# Editing an antibody Fv against a DUF2188 domain-containing protein

The target, a DUF2188 domain-containing protein from Actinomycetes: MMDRTVLHVVPRSGHWHVEKDEVGVATSDTKEKAVELAREAAGRSKPSQVVVHGEDGQIQDEFTYQDDPFPPRG

The starting antibody Fv: VH: QVQLVQSGAEVKKPGASVKVSCKAFGYTFTDYDMHWVRQAPGQGLEWVGWINPYSGKTNYAQKFQGRVTMTRDTSISTAYMELSRLRSDDTAVYYCARDTLSYLSYKIWGQGTMVTVSS VL: DIQMTQSPSSVSASVGDRVTIACRASESVKRYLNWYQQRPGKAPQLLIYAASNLHSGVPSRFSGSGSGTDFTLTINSLQPEDFATYYCQQVLKYPRTFGGGTKLEIK

Predicted structure:
Amino acid sequence: MMDRTVLHVVPRSGHWHVEKDEVGVATSDTKEKAVELAREAAGRSKPSQVVVHGEDGQIQDEFTYQDDPFPPRG
Amino acid sequence: QVQLVQSGAEVKKPGASVKVSCKAFGYTFTDYDMHWVRQAPGQGLEWVGWINPYSGKTNYAQKFQGRVTMTRDTSISTAYMELSRLRSDDTAVYYCARDTLSYLSYKIWGQGTMVTVSS
Amino acid sequence: DIQMTQSPSSVSASVGDRVTIACRASESVKRYLNWYQQRPGKAPQLLIYAASNLHSGVPSRFSGSGSGTDFTLTINSLQPEDFATYYCQQVLKYPRTFGGGTKLEIK
């Protein structure tokens, strides 16, 4: 399997953080906005994954983004 | 420079309590969960629990529920773990470890605090 | 709780050898698996996260592989500083659990 970019959405200090490769890349006041930002970044960096963490420290959701194996005819 | 510095070794009798401190340097203390992991002499690693330093919320492994209390003082960037009703099998090195932003690994560990419980 | 089983519990090897350490989870942990190295008298240090990613500063002779329930840490061309104890850890679910450790000793 090819290496996959992974972005994490984590709740910390009253905010939601997006982390890529152990580096914080965005912060939002809401989970929904942070997830949106992470999914946009993941879509630009396929193959990729977004992992959403809950406030209890559990992993709640995973979104996988893969390249089309049959690219369009140009 | 990011580091965690723990309080010194403790010798306790059975039935007593111990409180270990973990002072954080070089990062925003309230941004990362602090985990506690122990290791009995010659044994493996055992997760004790975590504290969210921002909210004060805690999560403990079930075997320690009712005997462990994790607290923090954000004004001095310090986390604490208190273990009560000590038994000889609580003899261990107790580590604090900072979780990553992603809750996926412990990159930063304290130096460990030896707690010896003996009669 | 997810049980993590490491094998072997100890291994003797010489400088320059290739060593493989196994870790098995009682249920799938996907790729949420870390490896730590612990030298005597020291705190553990992160080697590998997410099954196969080397932590910053870790020599390329270390590698991790696997997903689901079966994972492997490999050390190529063993060096004197690699004689230590190695632990796997699953981080998919709480309580986060460690394998029992594998002690790597000089032959």
């Amino acid at each position: 399997m090819m290496d996959r970019t992974v972005l994490h959405v984590v709740p910390r200090s009253g905010h939601w953080h997006v982390e890529k490769d152990e580096v914080g890349v965005a912060t939002s006041d809401t989970k929904e906005k942070a997830v949106e930002l992470a999914r946009e970044a993941a879509g630009r960096s396929k193959p990729s994954q977004v992992v959403v963490h809950g406030e209890d420290g559990q992993i709640q959701d995973e979104f996988t983004y893969q390249d089309d194996p049959f690219p369009p005819r140009g | 420079q990011v580091q965690l510095v723990q309080s010194g070794a403790e010798v306790k009798k059975p039935g007593a309590s111990v409180k270990v401190s973990c002072k954080a340097f070089g990062y925003t203390f309230t941004d990362y969960d602090m985990h506690w992991v122990r290791q009995a002499p010659g044994q493996g690693l055992e997760w004790v629990g975590w504290i969210n330093p921002y909210s004060g919320k805690t999560n403990y492994a079930q075997k320690f529920q009712g005997r462990v209390t994790m607290t923090r003082d954000t004004s001095i960037s310090t986390a604490y773990m208190e273990l009560s009703r000590l038994r000889s099998d609580d003899t261990a090195v107790y580590y604090c470890a900072r979780d990553t932003l992603s809750y996926l690994s412990y990159k930063i560990w304290g130096q460990g605090t030896m707690v010896t419980v003996s009669s | 709780d997810i049980q993590m089983t490491q094998s072997p519990s100890s291994v003797s090897a010489s400088v320059g050898d290739r060593v493989t350490i196994a870790c098995r989870a009682s249920e799938s942990v996907k790729r949420y698996l870390n490896w730590y190295q612990q030298r005597p008298g020291k705190a553990p240090q992160l080697l590998i996260y997410a099954a196969s990613n080397l932590h910053s500063g870790v020599p390329s002779r270390f590698s991790g592989s696997g997903s689901g329930t079966d994972f492997t840490l490999t050390i190529n061309s063993l060096q004197p500083e690699d004689f230590a104890t190695y632990y796997c850890q699953q981080v998919l679910k709480y309580p986060r659990t460690f394998g029992g450790g594998t002690k790597l000793e000089i032959k």

The site spans strand residues of the target, including H8, V10, R12, E19, H53 and E62, and loop residues such as S13, G14, E22 and E55 through I59. Numbering is sequential along each chain. All structures and binding effects described here come from computation, and none has been measured. Each mutant is compared with the parent sequence, meaning the best design so far.

## Heavy-chain T100N

What happens when asparagine replaces this CDR-H3 threonine?

Prediction: T100N is favored by the calculation and joins the parent sequence. Threonine has no stable partner, whereas asparagine hydrogen-bonds to target E22, probably because its amide reaches farther. Heavy-chain Y103 also settles against target H8.

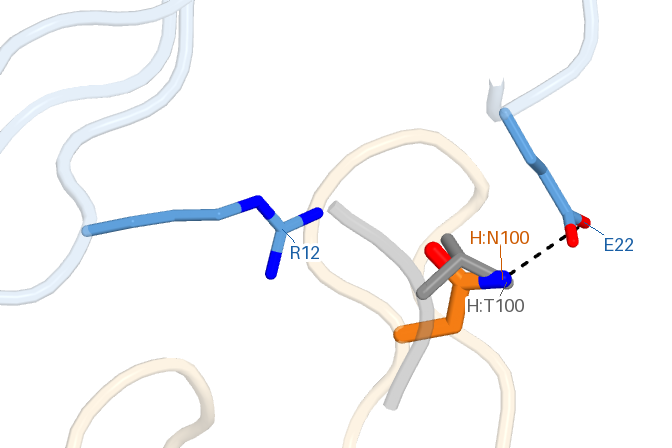
Heavy-chain T100N near target R12 and E22, with the old side chain gray, the new one orange and target residues blue. Dashes in these pictures mark polar contacts in a single prediction; only those that persist from model to model count as bonds in the text.

## Heavy-chain D31K

How does reversing a charge in CDR-H1 affect the complex?

Prediction: D31K is expected to hurt badly. Aspartate rests against target R12 and hydrogen-bonds to S13, with backbone bonds to both. The mutant cannot be placed reliably, so repulsion between lysine and R12 is only a plausible explanation.

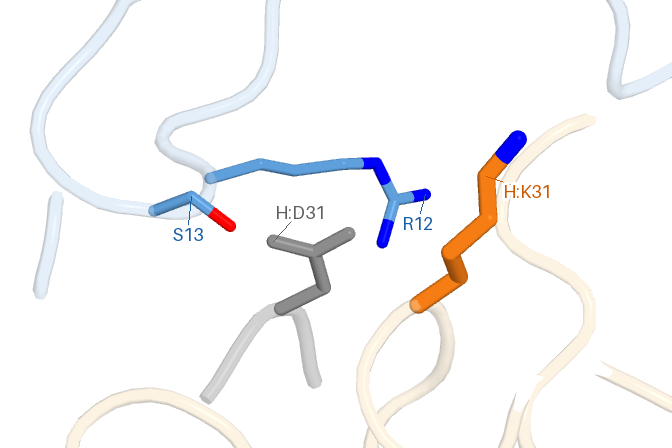
Heavy-chain D31K beside target R12 and S13.

## Heavy-chain N100S

What follows from trading the new amide for a hydroxyl?

Prediction: With N100S, predicted binding is weaker. The hydrogen bond to target E22 gives way to glancing contact with R12 and E22, and heavy-chain D31 loses its backbone bond to target S13. Serine, like threonine, seems too short.

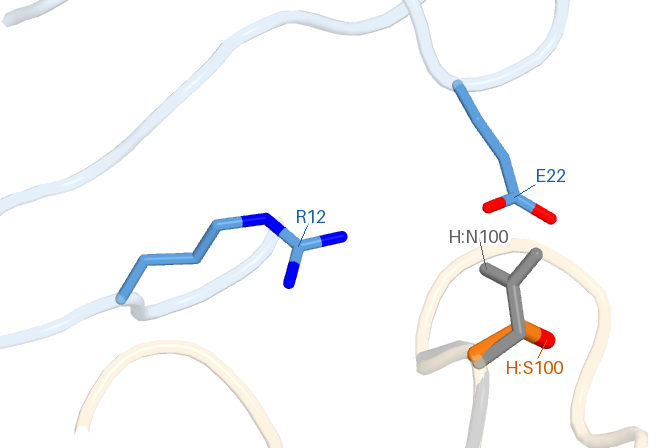
Heavy-chain N100S with target R12 and E22.

## Heavy-chain L101I

Does it matter where this CDR-H3 side chain branches?

Prediction: L101I is predicted to stabilize the complex and is carried forward. Isoleucine keeps leucine's contact with target V10 and its backbone hydrogen bond to H53, and also packs against H53. Branching nearer the backbone may fit this surface more closely.

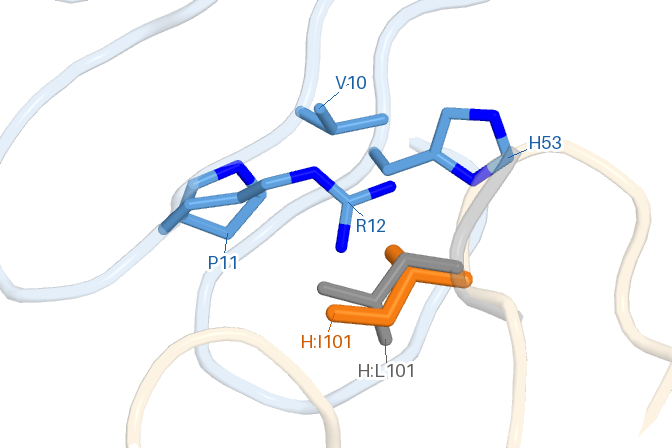
Heavy-chain L101I among target V10, P11, R12 and H53.

## Heavy-chain I101P

How does proline fare at the same position?

Prediction: I101P is strongly disfavored by the calculation. Proline still meets target V10, but the packing and backbone bond with H53 vanish. Heavy-chain D31, N100 and Y103 also lose contacts, although Y103 gains a hydrogen bond to target E22. The rigid ring may distort the loop.

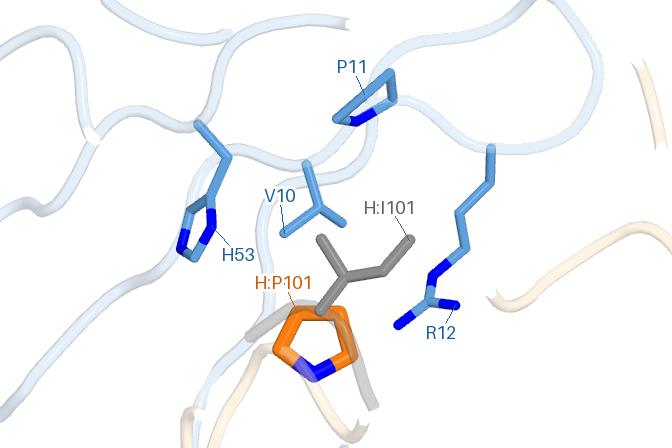
Heavy-chain I101P among target V10, P11, R12 and H53.

## Heavy-chain N52S

What does shortening this CDR-H2 asparagine do?

Prediction: The N52S mutant is far less likely to bind, by the model. Asparagine only grazes target E55, and serine has no lasting contact. The parent sequence's backbone bond between heavy-chain N100 and target R12 is lost, but the local contacts do not explain so large an effect.

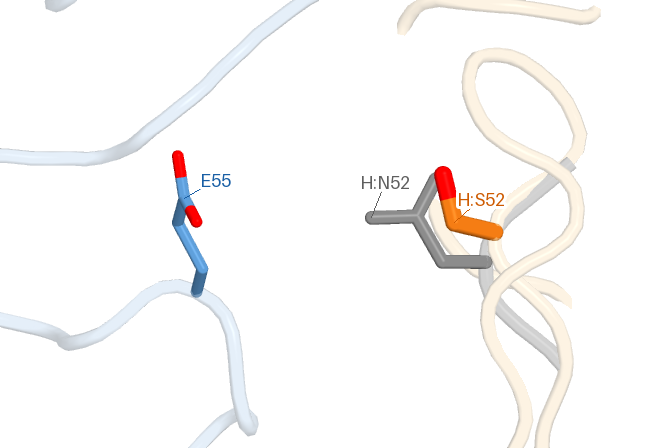
Heavy-chain N52S near target E55.

## Heavy-chain S102G

What happens when this CDR-H3 side chain is removed?

Prediction: S102G is predicted to destabilize the complex greatly. Glycine retains the backbone bond to target H8 but gives up serine's packing there and its hydrogen bond to E19. Heavy-chain N100 and I101 lose backbone bonds to the target while Y103 gains a bond to the backbone of target E22, suggesting that the loop shifts.

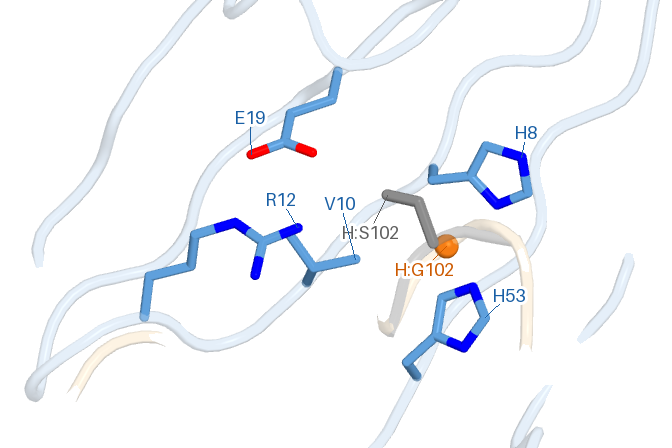
Heavy-chain S102G with target H8, V10, R12, E19 and H53.

## Heavy-chain Y54N

How does an amide compare with an aromatic ring in CDR-H2?

Prediction: Predicted binding is much weaker with Y54N. Tyrosine lies across target S13 and G14, whereas asparagine reaches only S13, and heavy-chain D31 and N100 lose backbone bonds to the target. A broad ring probably suits the exposed backbone at a glycine.

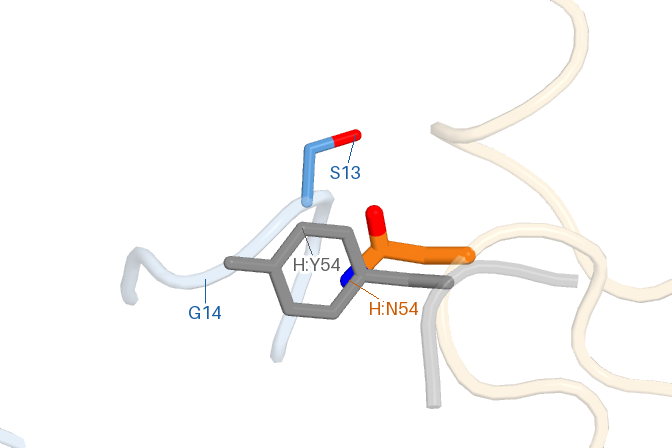
Heavy-chain Y54N beside target S13 and G14.

## Heavy-chain Y32E

What comes of placing an acid next to target R12?

Prediction: The calculation heavily disfavors Y32E. This CDR-H1 position exchanges packing against R12 for a salt bridge, while heavy-chain N100 loses its backbone bond to the same arginine. Heavy-chain Y103 gains a bond to the backbone of target E22. The tyrosine ring may support R12 in a way that charge cannot.

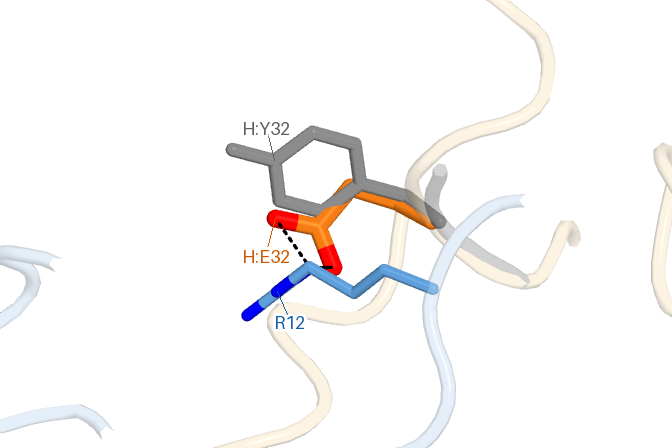
Heavy-chain Y32E next to target R12.

## Heavy-chain S102Y

How does the interface respond to a larger hydroxyl-bearing residue here?

Prediction: S102Y leaves the antibody much less likely to bind, by the model. Serine fits against target H8 and bonds to E19, but no dependable arrangement emerges for tyrosine. Crowding is a reasonable guess, and together with the glycine result it suggests a need for a small polar side chain.

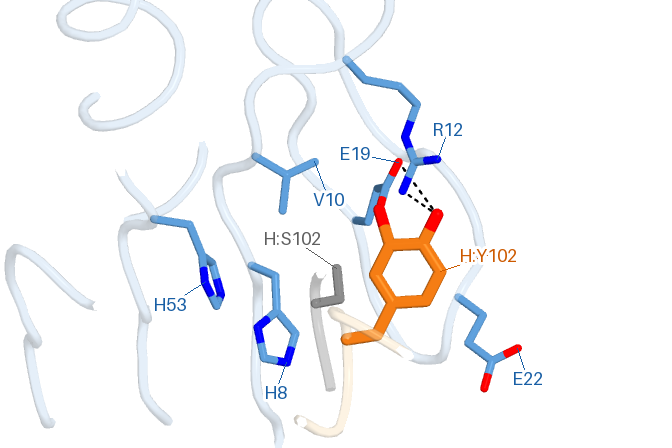
Heavy-chain S102Y with target residues including H8, V10 and E19.

## Light-chain L92Y

What does an aromatic ring do at this CDR-L3 position?

Prediction: L92Y is expected to hurt considerably. Leucine brushes target Q58, and tyrosine only skims Q58 and I59, which explains little. Heavy-chain D31, N100 and I101 all lose backbone bonds to the target, so the bulkier ring may alter how the antibody sits.

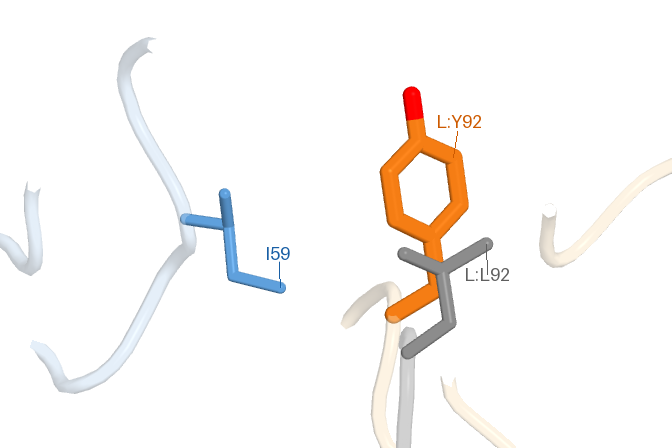
Light-chain L92Y near target I59.

## Heavy-chain N100K

What if a positive charge goes beside target E22?

Prediction: N100K is predicted to destabilize the complex severely. Asparagine leans on target E22 and makes a backbone bond to R12. Lysine forms a salt bridge with target E19 but brings its charge close to R12, and heavy-chain T30 and D31 lose hydrogen bonds. Repulsion from the arginine likely outweighs the new pairing.

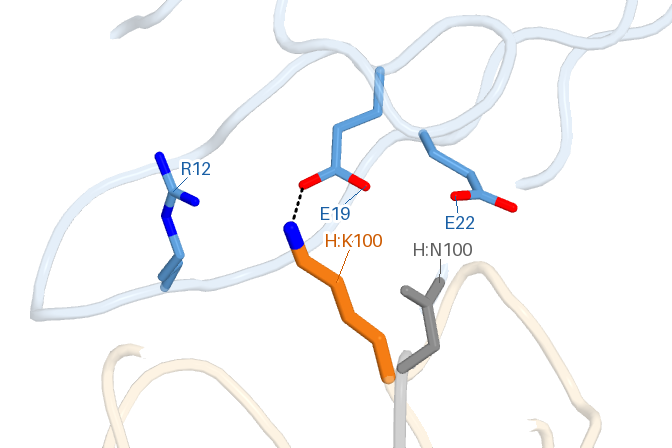
Heavy-chain N100K among target R12, E19 and E22.

## Heavy-chain Y103E

How does glutamate perform in place of this CDR-H3 tyrosine?

Prediction: Y103E makes predicted binding far weaker. Tyrosine lies against target H8 and E22, while glutamate loses H8 and stays beside E22, where the negative charges probably repel. Backbone bonds from heavy-chain N100 and I101 to the target also disappear.

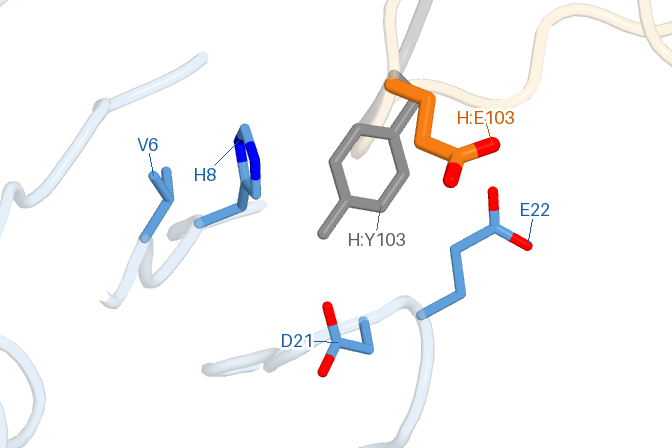
Heavy-chain Y103E with target V6, H8, D21 and E22.

## Heavy-chain L104R

What happens when a hydrophobic contact residue in CDR-H3 becomes charged?

Prediction: L104R is expected to help, and it enters the parent sequence. Leucine touches target H53 and I59. Arginine gives up H53, keeps I59 and hydrogen-bonds to the backbone of target G57, as light-chain Y94 now does too. Its long stem seems to preserve packing while its tip finds a polar partner.

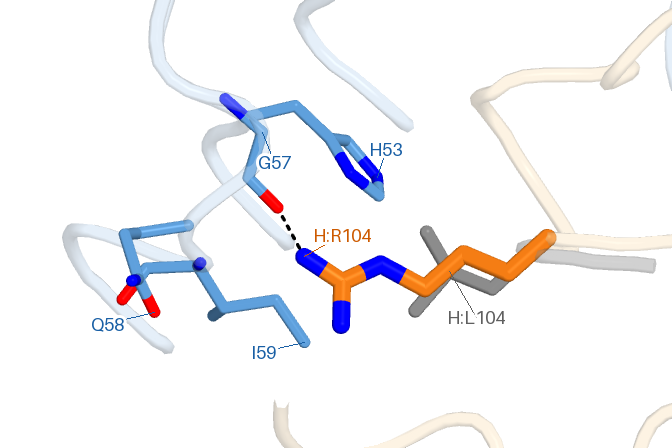
Heavy-chain L104R beside target H53, G57, Q58 and I59.

## Light-chain K30R

Does the choice of basic residue matter at this CDR-L1 position?

Prediction: With K30R, predicted binding is essentially unchanged, and the parent sequence keeps lysine. Either residue forms a salt bridge with target E62, so the two appear interchangeable here.

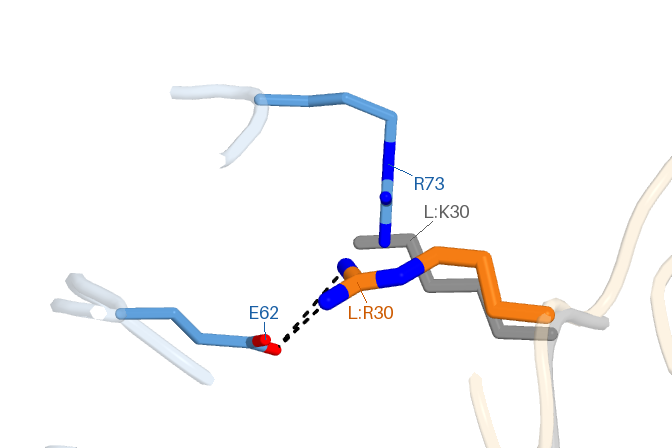
Light-chain K30R with target E62 and R73.

## Heavy-chain Y32E alongside R104

How does this glutamate fare now that the parent sequence carries heavy-chain R104?

Prediction: Y32E is again disfavored by the calculation, though less sharply. A salt bridge replaces the ring's packing against target R12, and heavy-chain D31 stops packing there too. This supports the inference that fit around R12 matters more than an added opposite charge.

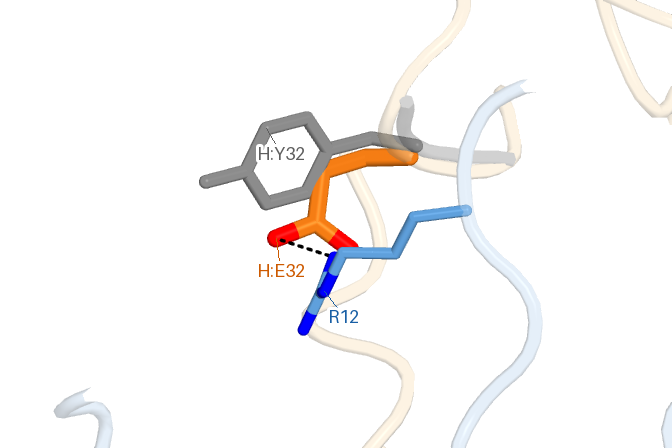
Heavy-chain Y32E beside target R12.

## Light-chain Y32R

What results from offering target E62 an arginine in place of tyrosine?

Prediction: The Y32R mutant is less likely to bind, by the model. Contact with target I59 persists, and the hydrogen bond to E62 becomes a salt bridge. These contacts do not account for the decline, though a flexible, charged side chain may cost more to fix in place.

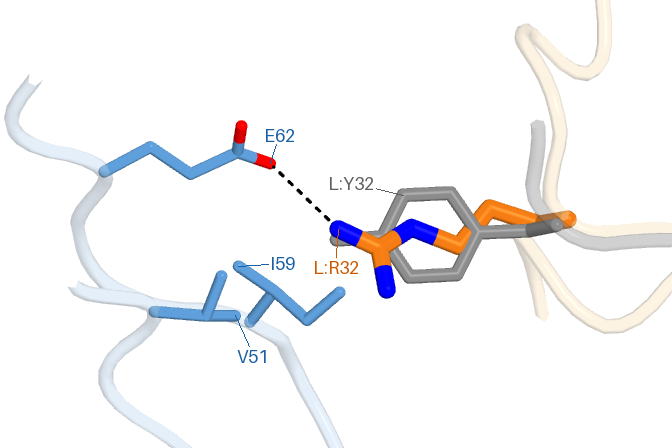
Light-chain Y32R with target V51, I59 and E62.

## The design with heavy-chain T100N, L101I and L104R

The best design carries these three CDR-H3 edits. The calculation favors it strongly over the start, and its interface is predicted with confidence.

Its sequence: VH: QVQLVQSGAEVKKPGASVKVSCKAFGYTFTDYDMHWVRQAPGQGLEWVGWINPYSGKTNYAQKFQGRVTMTRDTSISTAYMELSRLRSDDTAVYYCARDNISYRSYKIWGQGTMVTVSS VL: DIQMTQSPSSVSASVGDRVTIACRASESVKRYLNWYQQRPGKAPQLLIYAASNLHSGVPSRFSGSGSGTDFTLTINSLQPEDFATYYCQQVLKYPRTFGGGTKLEIK

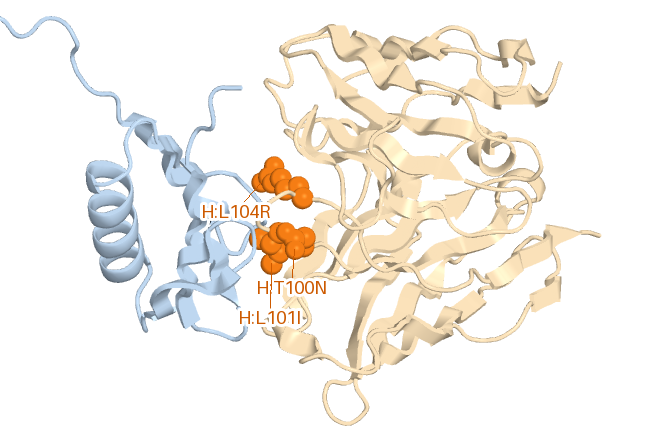
The final complex, with the target pale blue, the antibody pale orange and the side chains that differ from the start as orange spheres.

## What this target wants from a binder

The predictions favor an interface centered on heavy-chain CDR-H3. Position 100 does best with a neutral amide near target R12 and E22, and 101 with isoleucine against target V10 and H53. Position 102 suits a small hydroxyl residue for target H8 and E19, 103 an aromatic ring over target H8 and E22, and 104 an arginine that lies along target I59 and reaches the G57 backbone.

Around that loop, the model favors keeping heavy-chain D31, Y32 and Y54 against target R12 through G14, and light-chain Y32 plus a basic residue at light-chain 30 against target E62. It also prefers heavy-chain N52 and light-chain L92 to the replacements tried, despite their faint contacts.

The predictions argue against like charges near target R12 or E22, proline at heavy-chain 101, and glycine or a bulky ring at heavy-chain 102. They also discourage trading a packed tyrosine for a salt bridge, an exchange disfavored in both chains.